# Reading an antibody interface with a DUF3567 protein, swap by swap

The target, a DUF3567 domain-containing protein from unclassified Betaproteobacteria: MNVVFNSPYYQVLEYPEFNAFELVNHTRSTGALIQGEMASVLRANLQNLFAVDPTGEDVDEMIGGYEALMNLPVRYH

The starting antibody Fv: VH: EVKLQESGPSLVKPSQTLSLTCSVTGDSISRNQGSWIRQFPGNRLEYMGFVLPGGITNYNPSLKSRISITRDTSKNQYYLDLNSVTTEDTAVYYCANNNLEYWGQGTTVTVSS VL: DIELTQSPATLSVTPGNSVSISCRASQSLSFSNYEILLFWYQQKSHESPRLLIKYNTELESGIPSRFSGSGSGTDFTLSINSVETEDLAVYFCQQSPLLIPTFGGGTKLEIK

The predicted pose of the binder on its target:
Amino acid sequence: MNVVFNSPYYQVLEYPEFNAFELVNHTRSTGALIQGEMASVLRANLQNLFAVDPTGEDVDEMIGGYEALMNLPVRYH
Amino acid sequence: EVKLQESGPSLVKPSQTLSLTCSVTGDSISRNQGSWIRQFPGNRLEYMGFVLPGGITNYNPSLKSRISITRDTSKNQYYLDLNSVTTEDTAVYYCANNNLEYWGQGTTVTVSS
Amino acid sequence: DIELTQSPATLSVTPGNSVSISCRASQSLSFSNYEILLFWYQQKSHESPRLLIKYNTELESGIPSRFSGSGSGTDFTLSINSVETEDLAVYFCQQSPLLIPTFGGGTKLEIK
């Protein structure tokens, strides 16, 4: 598990062994697990974005496009 | 209150493209997911796919070669295109919002010569 | 793909009695720090599906408390305490995405 990005608004975790990402919405305390073809698309989008030296706000905007998928409420332990 | 309404032809000939529109009122689709689901005779439900902001899509693998889901934020609409239809595509077609909480009324599409 | 198998396919009940509908997943629906992504829908004749239960156990707003969801891992249950005549419907379970969402085959509840 690698932390790809973390801001006050979103966290992006990569699970290379499963070809998966976890997207966390800090504001709503929700997340999503992205696998398969969608994970491949997200990886390409992240690679393109980081190739142009983005600001944190630029990354937040891109991850915000996936916000509708971040519907898994985090359980408190 | 969010409302979704499907529209399009009720009869499509085999090998043609089925095209449906989902009109959304009560909320903007600009930040939302739009989904398409169909229900076959005999009640079986099949999730077809979704579209996100920025045009990001995910499709049921069984439909991947034939399906296209798009959106137009200025019209507040989602669209479904299903190519090369057969009689097995005869179903009630629904659009739905995030988490499938709100569904349209559904539109019946018959594929027949 | 996660397959969902519902049983029974048809269930007949006298009003006032209680029933249970089973949904079995081909894989565990539990994921570490998250709620279980299992949902239950009611579909009455000539209507679209209506959400009853979200995250396995949470009643959707406006749904009577006689409906409840339970289970874990691969085995889940929708329970209806003291069935009413208005509960005549087909009931579906649904898993939401780690993958493409899938639905169970439905259980038709008939009222005697």

The target site includes helix residues Met38 and Gly65 to Leu69, strand residues such as Tyr15, Glu22, Leu33 and Asn71 to Pro73, and loop residues Val74 and Arg75. Antibody residues are marked HC (heavy chain) or LC (light chain) and numbered sequentially along each chain; unmarked residues are the target's.

Every structure and outcome here is a model's prediction, with no experimental test behind it. Each candidate is compared with the parent sequence, the best design so far, which at the outset has no reliably modelled pose.

## CDR-H2 and the light-chain loops

What does HC F50Y + LC L37M do? The predicted effect is negative. The swaps add a hydroxyl in CDR-H2 and a more flexible side chain in CDR-L1, but the complex remains uncertain, so contacts cannot explain the decline.

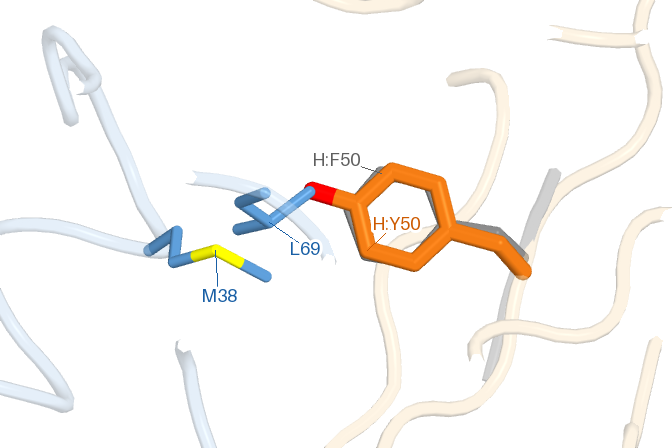
HC F50Y with target Met38 and Leu69; in the close-ups, old side chains are gray, new ones orange and target residues blue. Here and below, any dashes link polar atoms that lie close in one sampled model; the text follows the consensus of the predictions, so the two can differ.

How does LC E35N + LC Y55F fare? It underperforms in silico. CDR-L1 loses a charge and CDR-L2 a hydroxyl, with no dependable pose to show which matters.

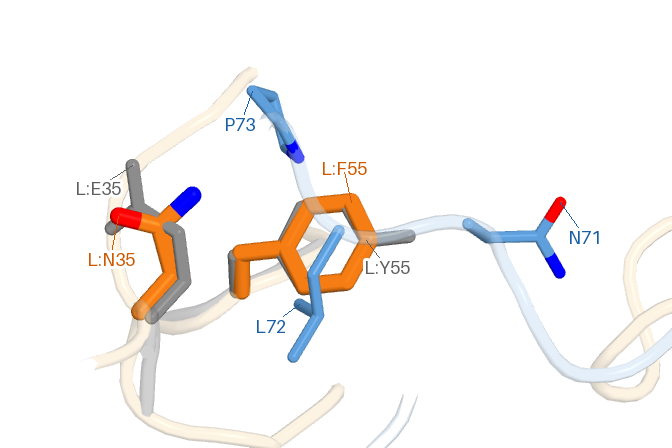
LC Y55F and LC E35N with target Asn71, Leu72 and Pro73, the old binder overlaid on the new pose.

What about HC L52F + LC Y55S? This pair is expected to hurt. One CDR2 loop gains an aromatic ring and the other loses one, while the antibody's placement stays unresolved.

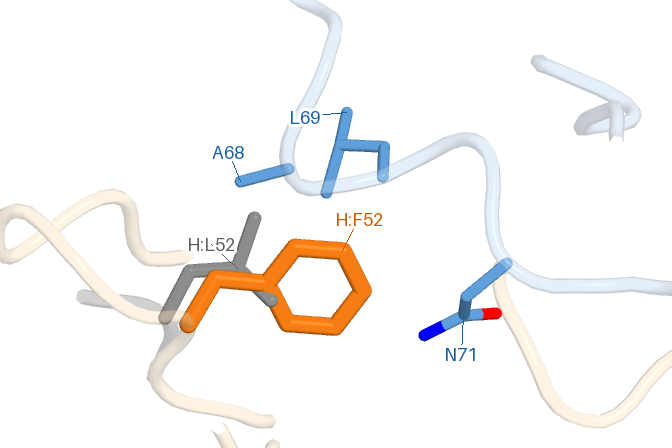
HC L52F with target Ala68, Leu69 and Asn71, the old binder overlaid on the new pose.

What happens with LC F31M + LC Y34Q? The change is computed to be unfavorable. CDR-L1 trades two rings for flexible side chains, and again there are no trustworthy contacts to interpret.

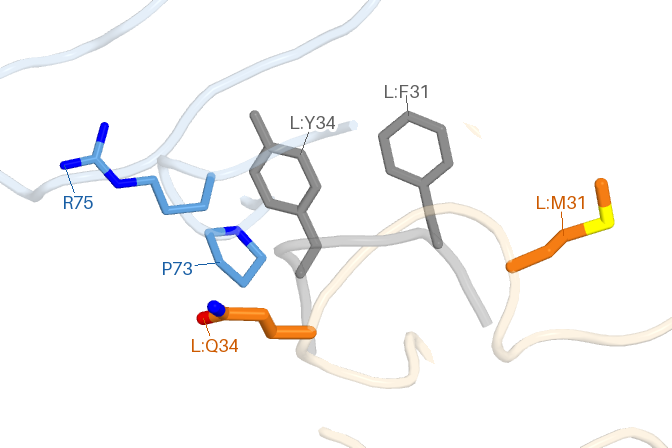
LC Y34Q and LC F31M with target Pro73 and Arg75, the old binder overlaid on the new pose.

How does HC T57P + LC Y34R compare? Its predicted effect is negative. Proline restricts the CDR-H2 backbone and arginine adds charge to CDR-L1, but no clear pose emerges, and the starting sequence stays the parent.

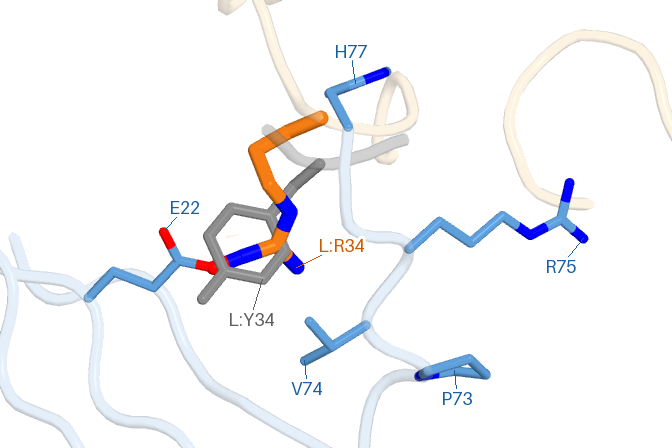
LC Y34R with target Glu22, Pro73, Val74, Arg75 and His77, the old binder overlaid on the new pose.

What comes of HC N58F + LC L99N? It outperforms in silico by a wide margin and becomes the parent sequence. A defined pose appears, with HC Phe58 against Met38, Val41 and Tyr66, and LC Asn99 in CDR-L3 grazing Gln35 through Met38. A ring plausibly suits that hydrophobic patch better than asparagine's polar amide, though the two swaps share the credit.

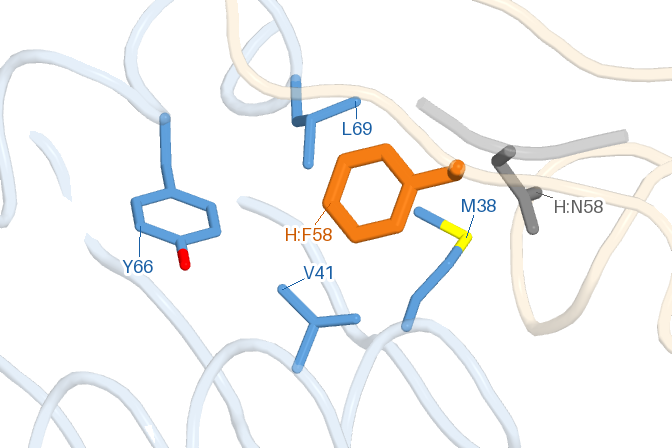
HC N58F with target Met38, Val41, Tyr66 and Leu69.

## The helical face and the neighboring strands

What does HC I56L + HC N99S change? The predicted effect is neutral, so the parent stays. HC Ile56 rests on Gly65 and Tyr66, whereas leucine keeps only Tyr66, and LC Tyr34 loses Val74. Neither side chain at HC 99, in CDR-H3, holds a consistent contact. These modest differences appear tolerable.

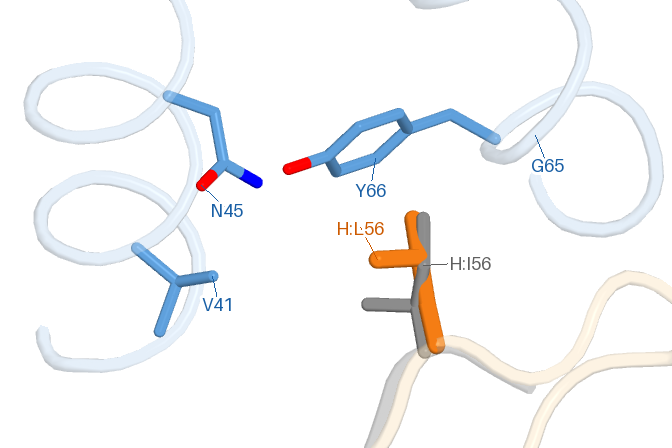
HC I56L with target Val41, Asn45, Gly65 and Tyr66.

How does HC I56Y + LC I100V do? It is computed to be strongly unfavorable, and the pose becomes uncertain. In the parent, HC Ile56 lies against the helix at Gly65 and Tyr66, and LC Ile100 meets Met38. Tyrosine may be too bulky for that spot, although the shorter valine could contribute.

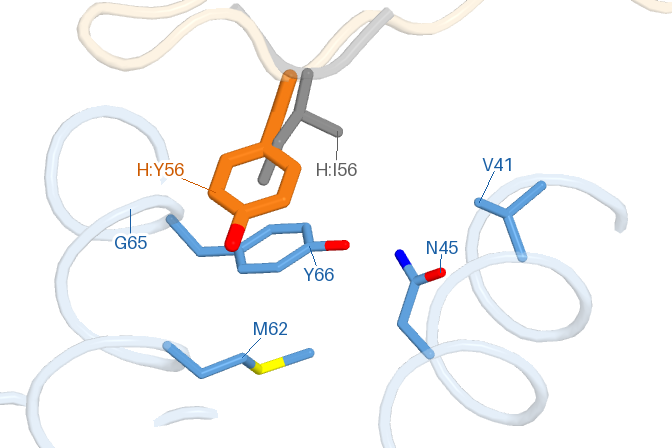
HC I56Y with target Val41, Asn45, Met62, Gly65 and Tyr66.

What follows from HC F50Y + LC Y34E? The pair is expected to hurt badly, and it leaves no reliable pose. The parent's HC Phe50 covers Met38 and Leu69, while LC Tyr34 hydrogen-bonds to Glu22 and lies against Gly31 and Leu72 to Val74. Glutamate would probably repel Glu22, and the extra hydroxyl at HC 50 may sit poorly among hydrophobic neighbors.

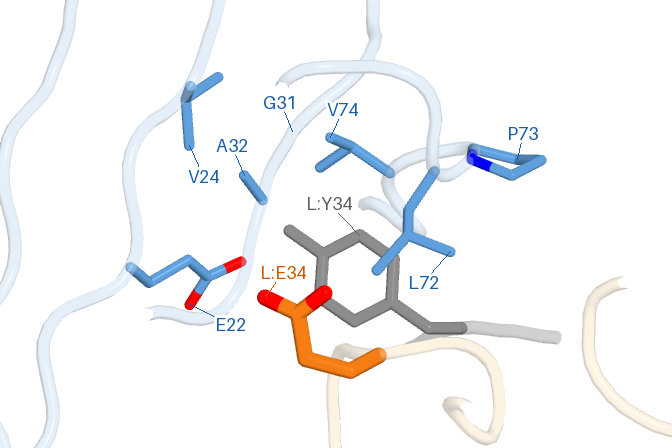
LC Y34E with target Glu22, Val24, Gly31, Ala32, Leu72, Pro73 and Val74.

Where does LC L37A + LC I100T land? The predicted effect is positive, and both swaps are carried forward. LC Ala37 still reaches Leu72, as leucine did, while LC Thr100 only brushes the Met38 that isoleucine pressed against.

Elsewhere, HC Leu52 gains Tyr66 and LC Tyr34 gains a backbone hydrogen bond to Arg75. HC Phe58 exchanges Val41 and Tyr66 for Glu37, and HC Pro53 leaves Ala68. The smaller side chains may let the antibody settle differently, but neither is tested alone.

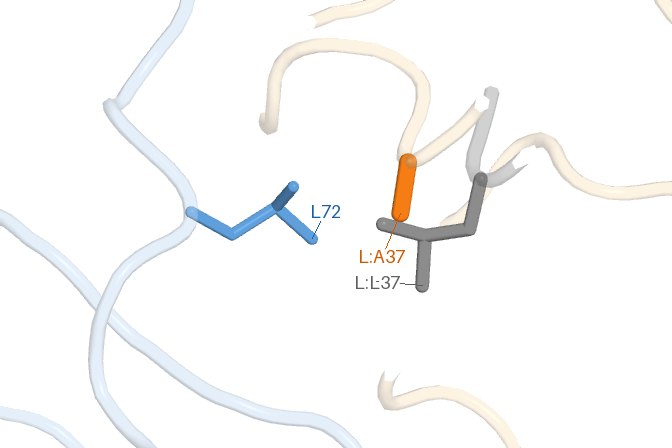
LC L37A with target Leu72.

What is the effect of HC I56L + LC F31V? It underperforms heavily in silico. LC Phe31 spreads over Tyr15, Glu22 and Leu33, whereas valine leaves all three and merely skims Arg75. HC Leu56 again keeps Tyr66 without Gly65; HC Pro53 regains Ala68, and HC Phe58 loses Glu37. Since HC I56L was part of a neutral pair on the previous parent, the missing ring is the likelier cause.

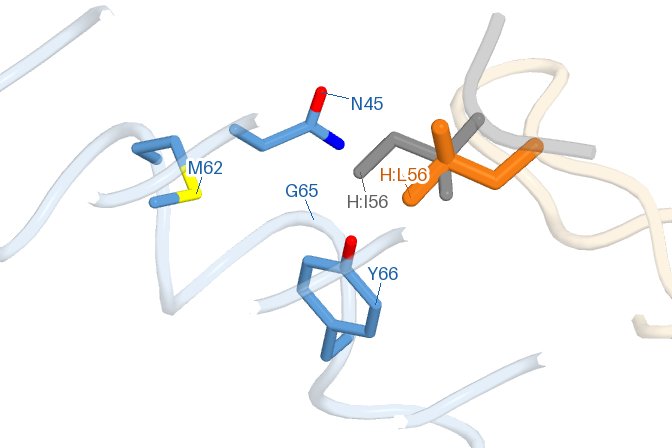
HC I56L with target Asn45, Met62, Gly65 and Tyr66.

How about HC F50V + LC Y55K? The combination is computed to be unfavorable. Valine gives up HC Phe50's hold on Met38 and Leu69. LC Tyr55 hydrogen-bonds to the Asn71 backbone and lies on Leu72 and Pro73, while lysine makes only glancing contact with Asn71 and Pro73. HC Phe58 recovers Val41, but LC Tyr34 loses its Arg75 bond. Both replaced rings seem to supply surface that their substitutes cannot.

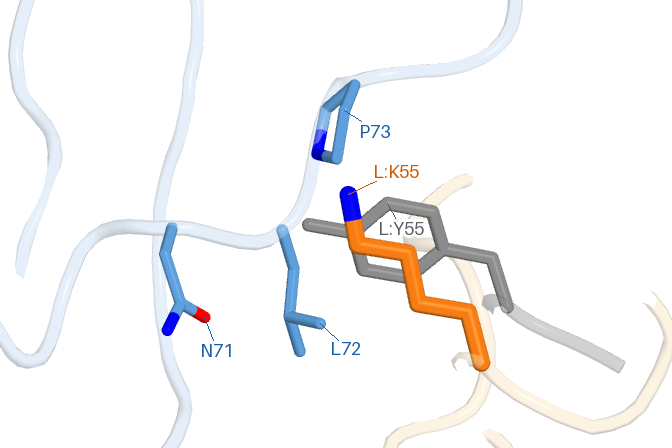
LC Y55K with target Asn71, Leu72 and Pro73.

## CDR-H1 and the surrounding loops

What does HC R31P + LC N99M bring? It performs about the same in silico and is not adopted. In CDR-H1, the salt bridge from HC Arg31 to Glu67 gives way to a faint proline contact with Ala68. LC Met99 settles on Gln35, which asparagine only grazed, and HC Phe58 loses Glu37. Either the salt bridge contributes little or the new packing offsets its loss.

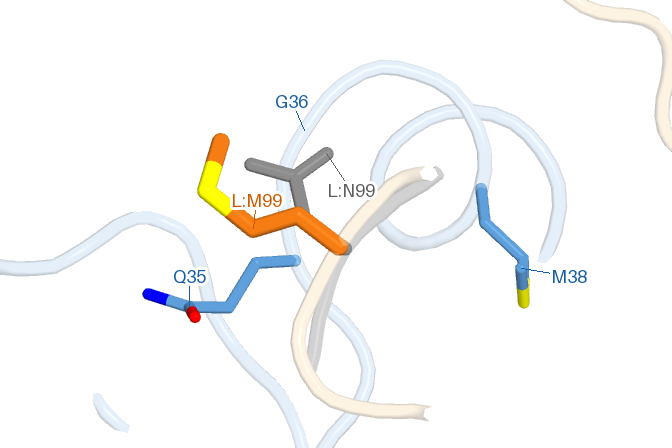
LC N99M with target Gln35, Gly36 and Met38.

How does HC F58S + LC Y34R turn out? Its predicted effect is negative. Serine drops the contacts HC Phe58 made with Glu37 and Met38. LC Arg34 forms a salt bridge with Glu22 and a hydrogen bond to the Leu72 backbone, but lacks tyrosine's links to Val74 and Arg75. LC Phe31 moves from Glu22 to Phe18, Ala20 and Gln35. The new charge pairing apparently cannot make up for the two lost rings.

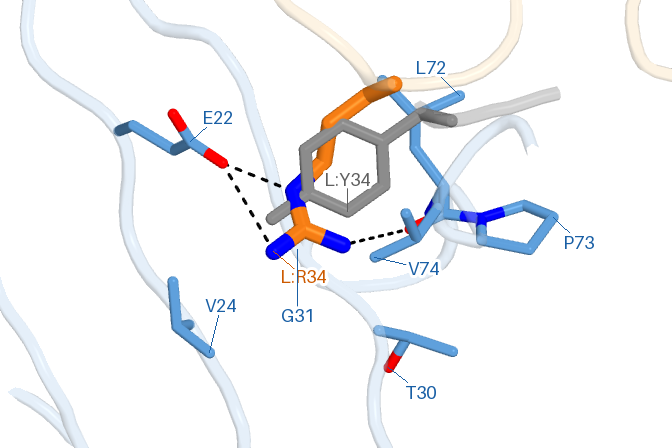
LC Y34R with target Glu22, Val24, Thr30, Gly31, Leu72, Pro73 and Val74.

And HC F50K + LC Y34R? This candidate is expected to hurt severely, and the model can no longer place it with confidence. It removes the ring over Met38 and Leu69 along with the tyrosine bridging Glu22 and Arg75. The previous candidate kept a pose with LC Y34R, which suggests that lysine's charge on the hydrophobic patch is especially disruptive.

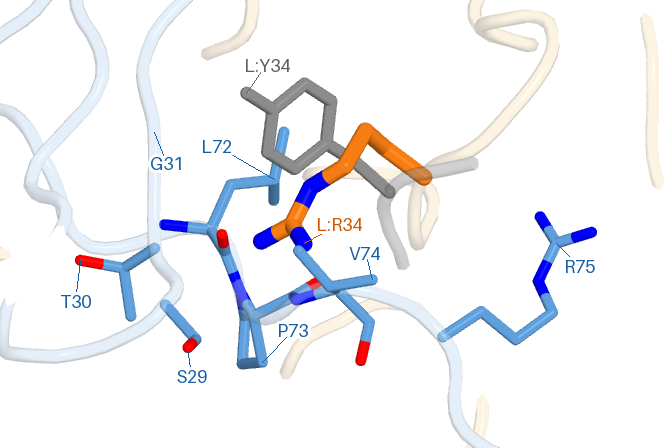
LC Y34R with target Ser29 to Gly31 and Leu72 to Arg75, the variant overlaid on the earlier design's pose.

What results from HC Q33L + LC S30G? The pair is computed to be favorable and becomes the new parent. HC Gln33 makes only slight contact with Ala68 and Leu69, whereas leucine nestles against Leu69. Neither serine nor glycine at LC 30 engages the target consistently, and HC Ile56 and LC Ala37 lose Gly65 and Leu72, respectively. The leucine-to-leucine fit is an appealing explanation, though glycine could also help by freeing CDR-L1.

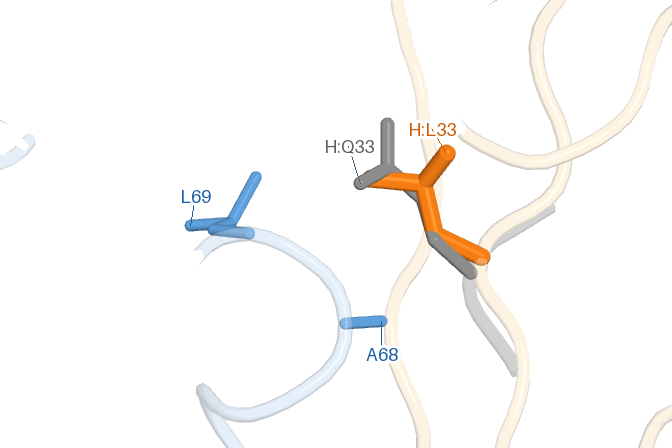
HC Q33L with target Ala68 and Leu69.

What does HC L52H + LC Y34D do? It underperforms sharply in silico. Leucine at HC 52 covers Tyr66 and Leu69; histidine instead contacts Met62, Gly65 and Tyr66, hydrogen-bonding to the Met62 backbone. LC Asp34 forms a salt bridge with Arg75 but abandons Glu22, Gly31, Leu72 and Val74.

The antibody also shifts. HC Pro53 gains Gly65, HC Ile56 trades Tyr66 for Asn45 and Met62, HC Phe50 leaves Leu69, and HC Asn99 leaves Asn71. The new polar bonds seem a poor exchange for the lost packing.

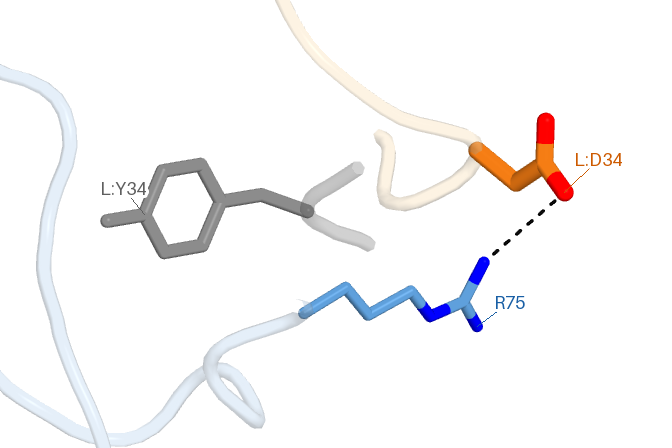
LC Y34D with target Arg75, the old binder overlaid on the new pose.

## The whole interface

The best design carries HC Q33L + HC N58F + LC S30G + LC L37A + LC L99N + LC I100T. It far outperforms the start in silico, with moderate confidence in its modelled interface.

Its sequence: VH: EVKLQESGPSLVKPSQTLSLTCSVTGDSISRNLGSWIRQFPGNRLEYMGFVLPGGITFYNPSLKSRISITRDTSKNQYYLDLNSVTTEDTAVYYCANNNLEYWGQGTTVTVSS VL: DIELTQSPATLSVTPGNSVSISCRASQSLGFSNYEIALFWYQQKSHESPRLLIKYNTELESGIPSRFSGSGSGTDFTLSINSVETEDLAVYFCQQSPLNTPTFGGGTKLEIK

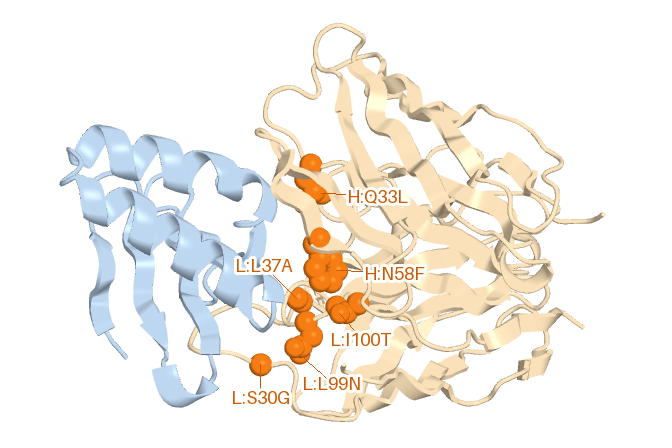
The whole final complex, with the target pale blue, the binder pale orange and side chains that differ from the start as orange spheres.

On the target's helical face, the predictions favor hydrophobic side chains: phenylalanines at HC 50 and HC 58 over Met38, leucines at HC 33 and HC 52 joining HC Phe50 on Leu69, and a medium-sized aliphatic residue at HC 56 against Tyr66. Nearby, HC Arg31 pairs with Glu67, though it may be replaceable.

Along the strands, they favor aromatic rings. LC Phe31 covers Tyr15, Glu22 and Leu33, the last shared with LC Leu98. LC Tyr34 and LC Tyr55 combine packing around Leu72 with hydrogen bonds to Glu22 and the Asn71 backbone, respectively. CDR-L1 adds backbone bonds from LC Glu35 to Pro73 and from LC Asn33 and LC Tyr34 to Arg75. Smaller residues suit the predictions at LC 37 and LC 100.

With the caveat that every swap came with a partner, the predictions disfavor shrinking those rings, placing a bulky ring at HC 56, adding polarity at HC 50 or HC 52, and trading LC Tyr34 for a charged residue, even one that makes a salt bridge.